# A minibinder against an archaeal cofactor biosynthesis protein

The target was a dinitrogenase iron-molybdenum cofactor biosynthesis domain-containing protein from a Candidatus Bathyarchaeota archaeon.

Target sequence: MAEKPFKRIVIPVLNDAGMNSQVSEHFGRAPYFAVVDINREGTVAKFQMVPNRSEHFGGFGKPPEKIMELNPDAVVTYGMGPRALSMFQSFRIAVLKTVASTVGEVVEAYKRNELEELTEGCREARHL

Its site combined a glycine-rich loop bearing Phe60 with helices presenting Met68, Met87, Phe88 and Phe91, alongside the charged Arg29, Glu65, Glu69 and Arg83. The binder was a helical protein of 92 residues.

Starting binder: HSPEEDEEFYYVLGMPVRYLLKQYLEKGEPEEPVFAPLGRLVSALGELFPKGDAAELFEKMKEIMRRGKAEGKSVDATFEELEAALMEYLSQ

Computed backbone of the complex, before any changes:
């Protein structure tokens, strides 16, 4: 059994400018996603731009199950509310915090292991 | 909670639910690889919304999906039923 040769990260972005695409504050409202495959050496093995074609019809809308089909290891954000974070965690998708402005800057930060993983467990657990 | 947080939450919740439904109805995945991650998602909902009965929700969602498969329903039609069940749970 071969281990996955790369990590796949999904970055919500405001525009379709490749590595210069600007990181979005919002995952669901981002018009595009940058999908970056980074190998063990820290080199970008694959890069793709995916338009976010979700539509809001009330309720849940048409969420982009395509993102789940890509089987990402992580998503990137400036910050995420605890309820949305819990949903990503329940699906074993890591949430990485960034302060970078562009996809290229996120990739460089990732290579340097500078992206903090957000976890529900970073705060004290409450037990009954 | 803010309107922006609610909207993002519903989006992020619906994304895996619709994905698992598609695997079950269209891709023919067996129940185990579909219902196991669904169960984890519903368990997380139970922690966020403890007034509701998360175990009852999970059983109801499994029944909806099984019925959808048995009756040859589309992903969209079955997802509407799952959405209704989720919204009922979340309104508690």
């Amino acid at each position: 059994m071969a281990e996955k040769p790369f990590k796949r990260i999904v970055i919500p972005v405001l525009n379709d400018a490749g590595m210069n695409s600007q990181v979005s504050e919002h995952f669901g409202r981002a018009p595009y996603f940058a999908v970056v495959d980074i190998n063990r050496e820290g080199t970008v093995a694959k890069f793709q731009m995916v338009p976010n074609r979700s539509e809001h019809f009330g309720g849940f809308g048409k969420p982009p199950e395509k993102i789940m089909e890509l089987n990402p290891d992580a998503v990137v954000t400036y910050g995420m509310g605890p309820r949305a974070l819990s949903m990503f965690q329940s699906f074993r998708i890591a949430v990485l915090k960034t302060v970078a402005s562009t996809v290229g800057e996120v990739v460089e930060a990732y290579k340097r292991n500078e992206l903090e993983e957000l976890t529900e467990g970073c705060r004290e657990a409450r037990h009954l | 909670h803010s309107p922006e947080e609610d909207e993002e939450f519903y989006y992020v919740l619906g994304m895996p639910v619709r994905y698992l439904l598609k695997q079950y109805l269209e891709k023919g995945e067996p129940e185990e690889p579909v219902f196991a991650p669904l169960g984890r998602l519903v368990s997380a909902l139970g922690e966020l919304f403890p007034k509701g009965d998360a175990a009852e929700l999970f059983e109801k969602m499994k029944e909806i999906m099984r019925r959808g498969k048995a009756e040859g329903k589309s992903v969209d039609a079955t997802f509407e039923e799952l959405e209704a069940a989720l919204m009922e749970y979340l309104s508690q």

All structures and binding changes were computed, not measured. Each round mutated the best binder so far, called the parent, and only predicted improvements were carried forward. Mutations always refer to the binder.

## Round 1: Gly14→Asp/Leu48→Trp

Gly14 grazed the target's Phe60 and Pro63, while Leu48 rested against its Arg83 and Ser86. With both replaced, predicted binding fell sharply. No reliable complex emerged, perhaps because a new charge or a bulky ring could not be accommodated.

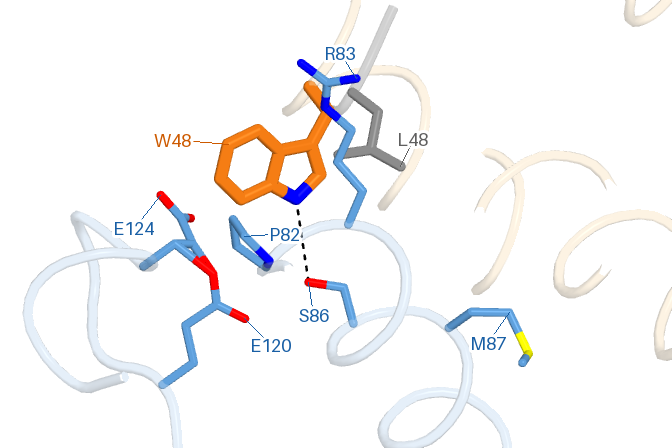
Leu48→Trp near target Arg83, Ser86 and Met87, with the old side chain gray, the new one orange and target residues blue. Throughout, dashed lines are the polar contacts of just the one model drawn; the text follows the consensus of the predictions, so the two can differ.

## Round 2: His1→Asn/Ala44→Val

His1 hydrogen-bonded to the target's Arg83, and Ala44 only brushed its Ser86, Met87 and Ser90. The variant was predicted to be better able to bind and became the parent. Asn1 kept only a faint contact, but Val44 packed against target Ser86, Met87 and Cys122, plausibly filling space that alanine had left empty.

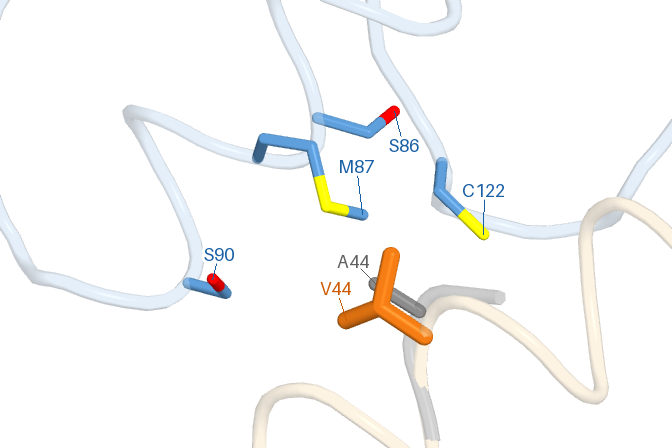
Ala44→Val near target Ser86, Met87, Ser90 and Cys122.

## Round 3: Phe79→Gln/Leu86→His

Both original residues lay against the target's Phe60, and Phe79 also reached its Pro63. The verdict was much worse predicted binding. The model found no convincing arrangement, possibly because polar side chains made a poor seat for that aromatic ring.

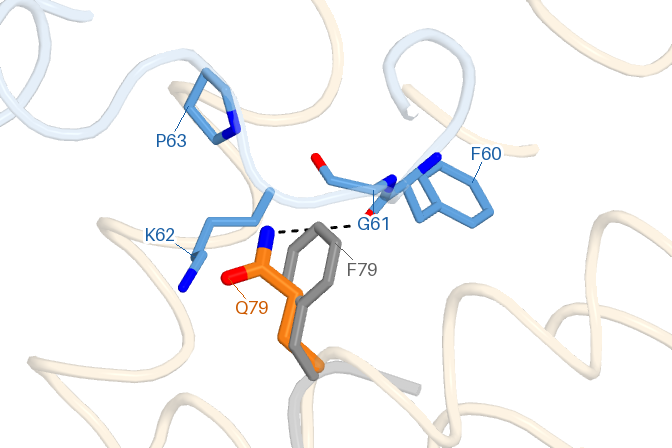
Phe79→Gln near target Phe60 and Pro63.

## Round 4: Arg40→Ile/Leu86→Phe

Arg40 sat near the target's like-charged Arg92, and Leu86 touched its Phe60. Introduced together, the mutations were a major setback for predicted binding. Docking became uncertain despite the removal of a possible repulsion. Rings may have fitted poorly at binder position 86, though losing Arg40 could also have mattered.

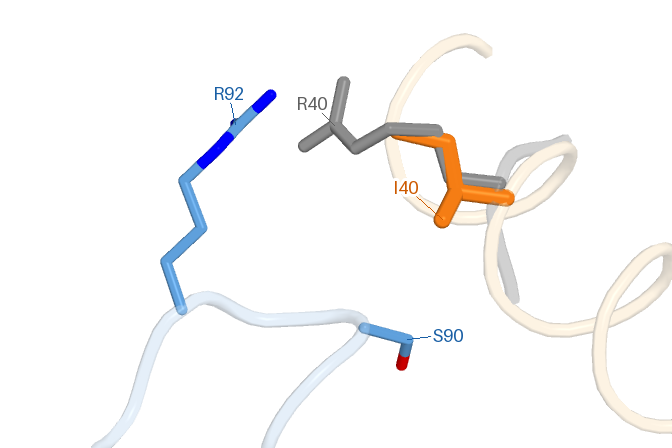
Arg40→Ile overlaid on the parent's pose, near target Ser90 and Arg92.

## Round 5: Glu8→Lys/Leu90→Lys

Glu8 contacted the target's Ala84, and Leu90 its Phe60. Carrying two new lysines, the binder was expected to engage far less readily. No dependable pose remained to inspect, but either reversing a charge or giving up nonpolar packing could have been responsible.

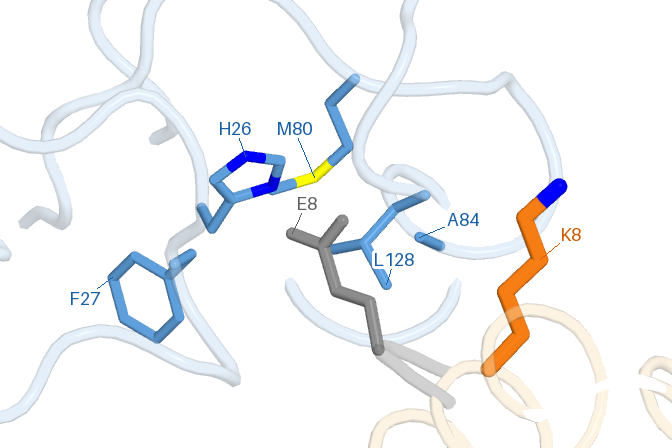
Glu8→Lys near target Phe27, Met80 and Ala84.

## Round 6: Tyr11→Trp/Leu90→Gln

Tyr11 lay against the target's Gly28, Pro63 and Pro64, while Leu90 helped cover its Phe60. This variant was modelled as less able to bind. Trp11 added target Ser54 and Lys62 to its neighbours, but Gln90 made no lasting contact, and binder Glu7, Arg18 and Pro37 each lost one. The larger ring may have shifted the fit while glutamine loosened the hold on the loop.

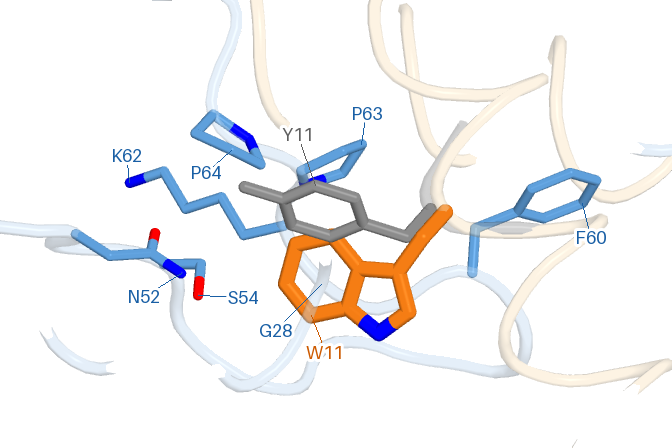
Tyr11→Trp near target Gly28, Ser54, Lys62, Pro63 and Pro64.

## Round 7: Phe9→Ile/Leu20→Ile

Phe9 spanned the target's Arg83 and Met87, and Leu20 met its Phe91. In short, binding was predicted to be much worse. The complex could not be modelled with confidence. Isoleucine preserved hydrophobicity, but its branching near the backbone may have cost reach or helix stability.

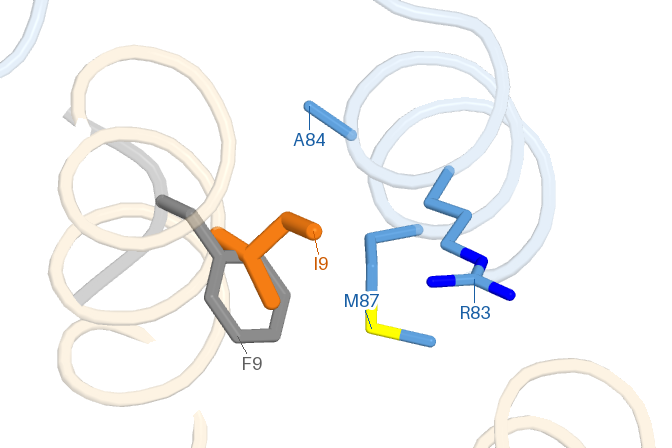
Phe9→Ile near target Arg83, Ala84 and Met87.

## Round 8: Glu7→Met/Leu13→Arg

Glu7 formed a salt bridge with the target's Arg29 and a hydrogen bond with its His56, while Leu13 touched its Phe60 and Met87. The pair dealt predicted binding a heavy blow. No credible pose survived, plausibly because an ion pair was removed and a charge entered a nonpolar patch.

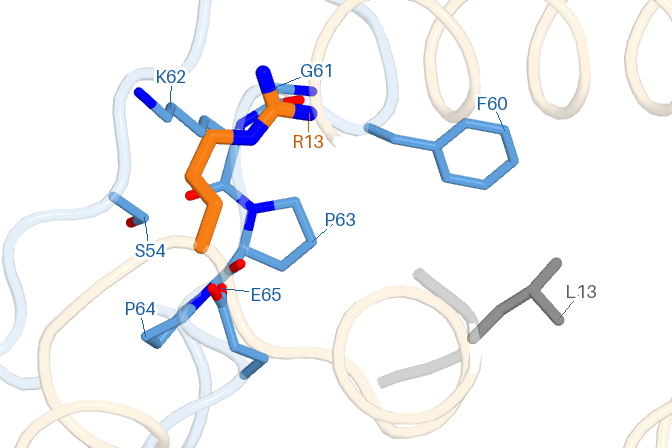
Leu13→Arg overlaid on the parent's pose, near target Phe60, Lys62 and Pro63.

## Round 9: Met15→Arg/Phe79→Trp

Met15 nestled among the target's Pro64, Ile67, Met68 and Phe88, and Phe79 met its Phe60 and Pro63. So altered, the binder was computed to bind far less readily. Its placement became unreliable. Burying arginine in that hydrophobic pocket would probably be costly, and tryptophan may have crowded the loop.

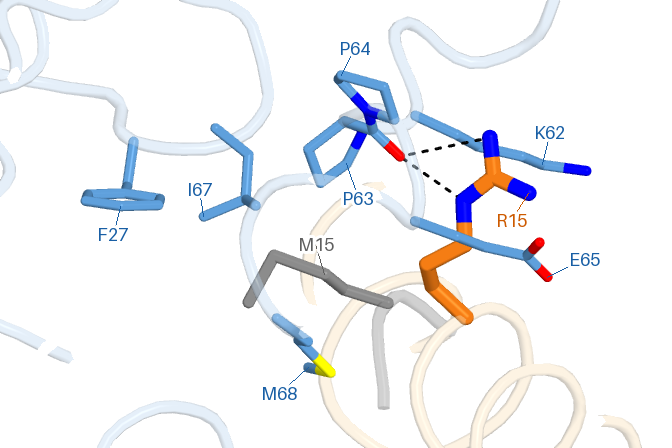
Met15→Arg near target Pro64, Ile67 and Met68.

## Round 10: Val12→Ile/Arg40→Tyr

Val12 packed against the target's Ala84, Met87 and Phe88, and Arg40 neighboured its Arg92. The variant was predicted to be less able to bind. Ile12 lost target Ala84, while Tyr40 met target Ser90 and Leu128. Binder Glu8 gained hydrogen bonds to the target's backbone, but binder Pro37 and Val44 lost packing, suggesting an unfavorable shift in fit.

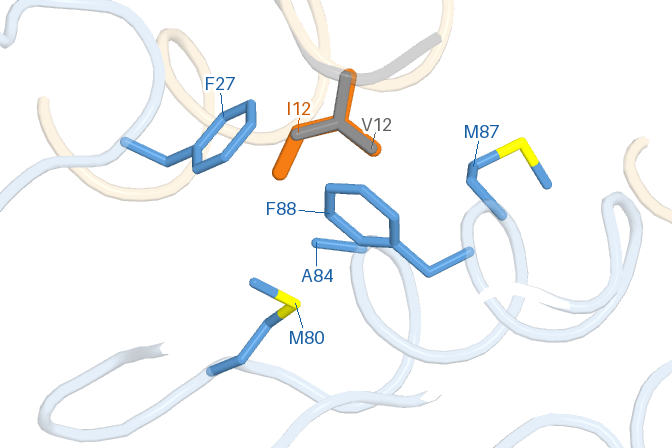
Val12→Ile near target Ala84, Met87 and Phe88.

## Round 11: Tyr10→Lys/Pro16→Leu

Tyr10 touched the target's Phe60, and Pro16, within the first helix, touched its Met68 and Phe91. The result was much better predicted binding, and this variant became the parent. Lys10 still met target Phe60. Leu16 kept proline's partners and added target Met87, which binder Leu41 now also reached. Leucine probably filled the patch better and regularized the helix, although its effect was not separated from lysine's.

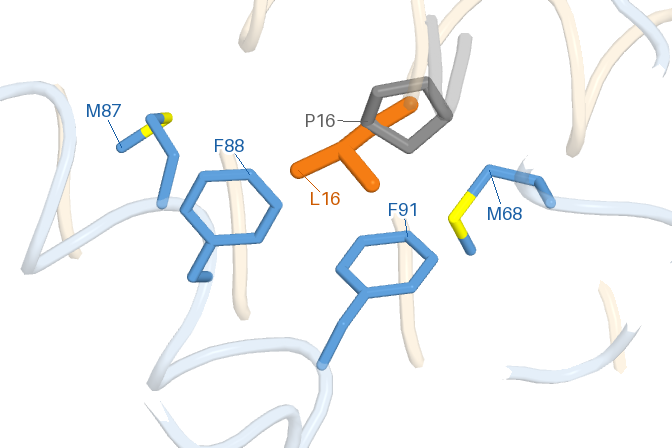
Pro16→Leu near target Met68, Met87, Phe88 and Phe91.

## Round 12: Tyr11→Phe/Val75→Leu

Tyr11 now packed against the target's Phe27, Gly28 and Pro64 and hydrogen-bonded to its Asn52, whereas Val75 had no persistent contact. These mutations improved predicted binding and were carried forward. Phe11 gave up the hydrogen bond but added target Phe33, and Leu75 just grazed target Glu65. Without its hydroxyl, the ring may have settled better among the aromatic residues.

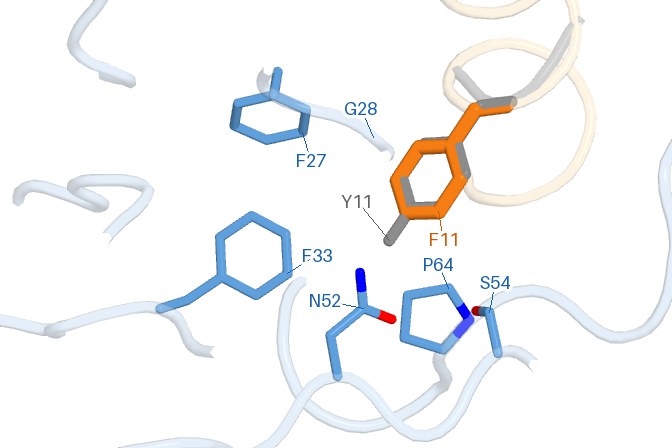
Tyr11→Phe near target Phe27, Gly28, Phe33, Asn52 and Pro64.

## Round 13: Phe11→Leu/Leu41→Met

Phe11 contacted the target's Phe27, Gly28, Phe33 and Pro64, and Leu41 its Met87 and Phe91. With both changed, the binder was expected to bind less readily. Met41 kept the same partners, but Leu11 traded the two target phenylalanines for Lys62 and Pro63. Lost aromatic packing seemed the likelier cause.

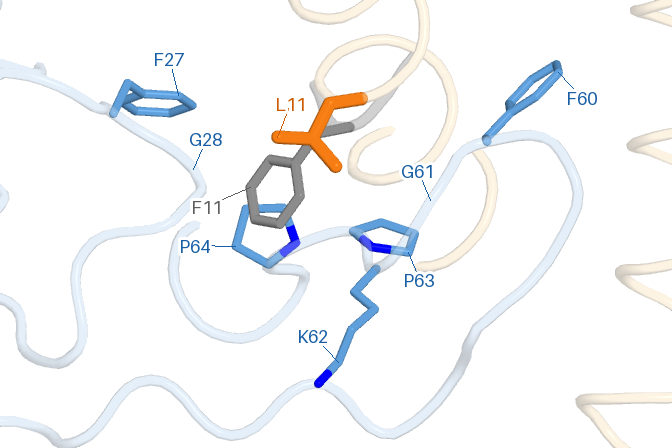
Phe11→Leu near target Phe27, Gly28, Pro63 and Pro64.

## Round 14: Glu8→Ala/Phe49→Gln

Glu8 lay along the target's Met80 and Ala84, and Phe49 against its Arg83. The variant was modelled as far less able to bind. Ala8 scarcely reached target Ala84, and Gln49 had no stable partner. Both losses probably counted, since an aromatic face suits arginine and glutamate's methylenes provide packing that alanine cannot.

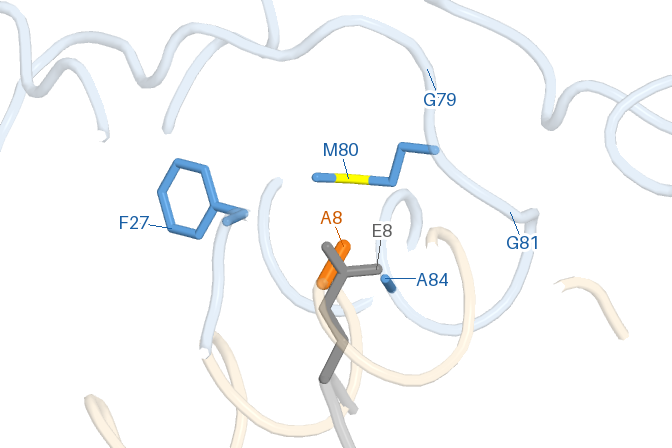
Glu8→Ala near target Met80, Gly81 and Ala84.

## Round 15: Asn1→His/Val17→Ile

Asn1 now rested on the target's Arg83, while Val17 made no regular contact. Predicted binding, in brief, was about the same, and the parent was retained. His1 also met target Arg83, and Ile17 remained uninvolved. This tolerance at the terminus suggested that Val44 had supplied the gain in round 2.

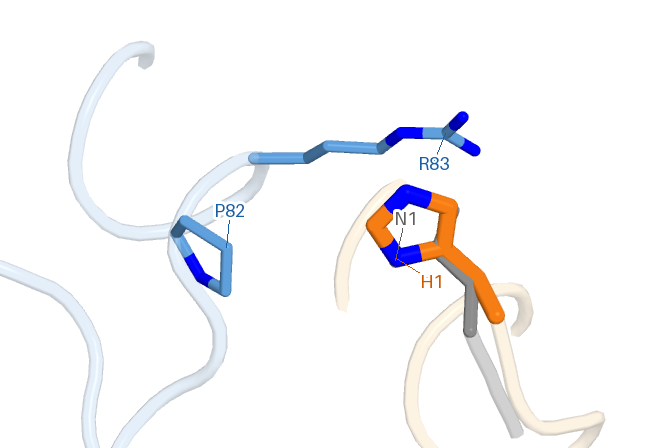
Asn1→His near target Pro82 and Arg83.

## Round 16: Arg18→Lys/Tyr19→Leu

Arg18 formed a salt bridge with the target's Glu65 and touched its Lys62 and Pro63. Tyr19 covered target Met68, Glu69 and Phe91. Together, the substitutions were a severe setback for predicted binding. Lys18 kept only target Glu65, Leu19 lost target Phe91, and binder Asp76 lost its salt bridge to target Lys62. Conserving charge evidently did not replace the larger side chains' packing.

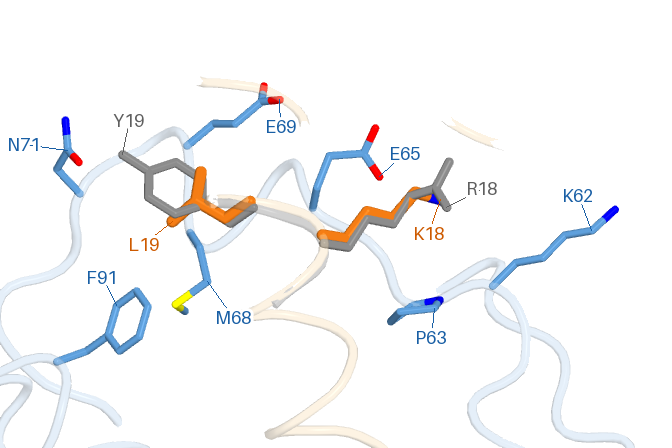
Arg18→Lys/Tyr19→Leu near target Lys62, Glu65, Met68, Glu69 and Phe91.

## Round 17: Glu83→Ala/Leu86→Met

Both original residues packed against the target's Phe60, and Glu83 also hydrogen-bonded to its backbone. The mutated binder was predicted to bind much as before, so the parent stood. Ala83 and Met86 both still touched that residue. The hydrogen bond appeared dispensable, and flexible methionine may have fitted where rings had not.

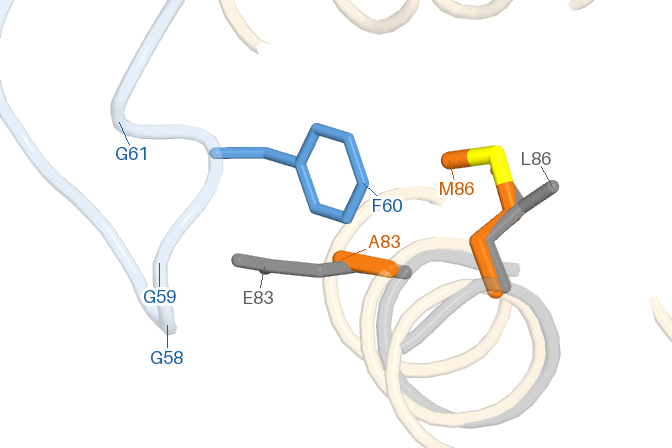
Glu83→Ala/Leu86→Met near target Gly59, Phe60 and Gly61.

## What the target favored

The best design came from round 12 and carried His1→Asn/Tyr10→Lys/Tyr11→Phe/Pro16→Leu/Ala44→Val/Val75→Leu. Its interface was modelled confidently, and its predicted binding far exceeded that of the starting binder.

Final binder: NSPEEDEEFKFVLGMLVRYLLKQYLEKGEPEEPVFAPLGRLVSVLGELFPKGDAAELFEKMKEIMRRGKAEGKSLDATFEELEAALMEYLSQ

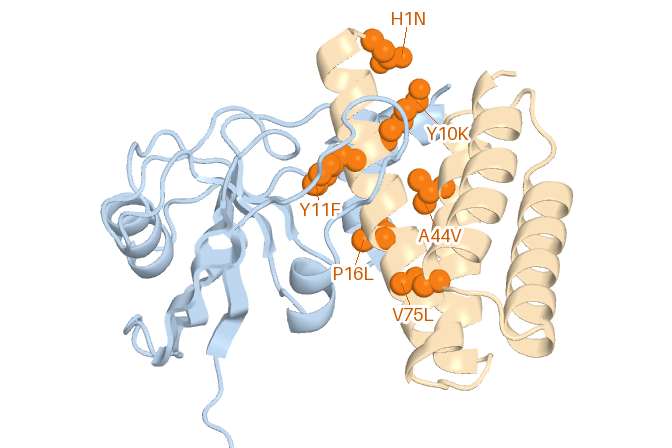
The final complex, with the target pale blue, the binder pale orange and side chains that differ from the start as orange spheres.

Because mutations came in pairs, individual preferences remained inferences. The predictions favored a closely fitted nonpolar face on the binder's first helix: Phe11 against target Phe27 and Phe33, with Val12, Leu13, Met15 and Leu16 over the patch around target Met68, Met87, Phe88 and Phe91. Binder Val44 extended that packing. Target Phe60 was well served by binder Phe79, Leu90 and either leucine or methionine at position 86.

Around this core, the predictions favored binder Phe9 and Phe49 against target Arg83, and binder Glu7 and Arg18 paired with target Arg29 and Glu65. Long side chains at binder positions 8 and 19 supplied further packing. The changes to avoid were charged or polar groups in the nonpolar core, larger rings at already filled positions, and shorter side chains that surrendered contacts at the rim.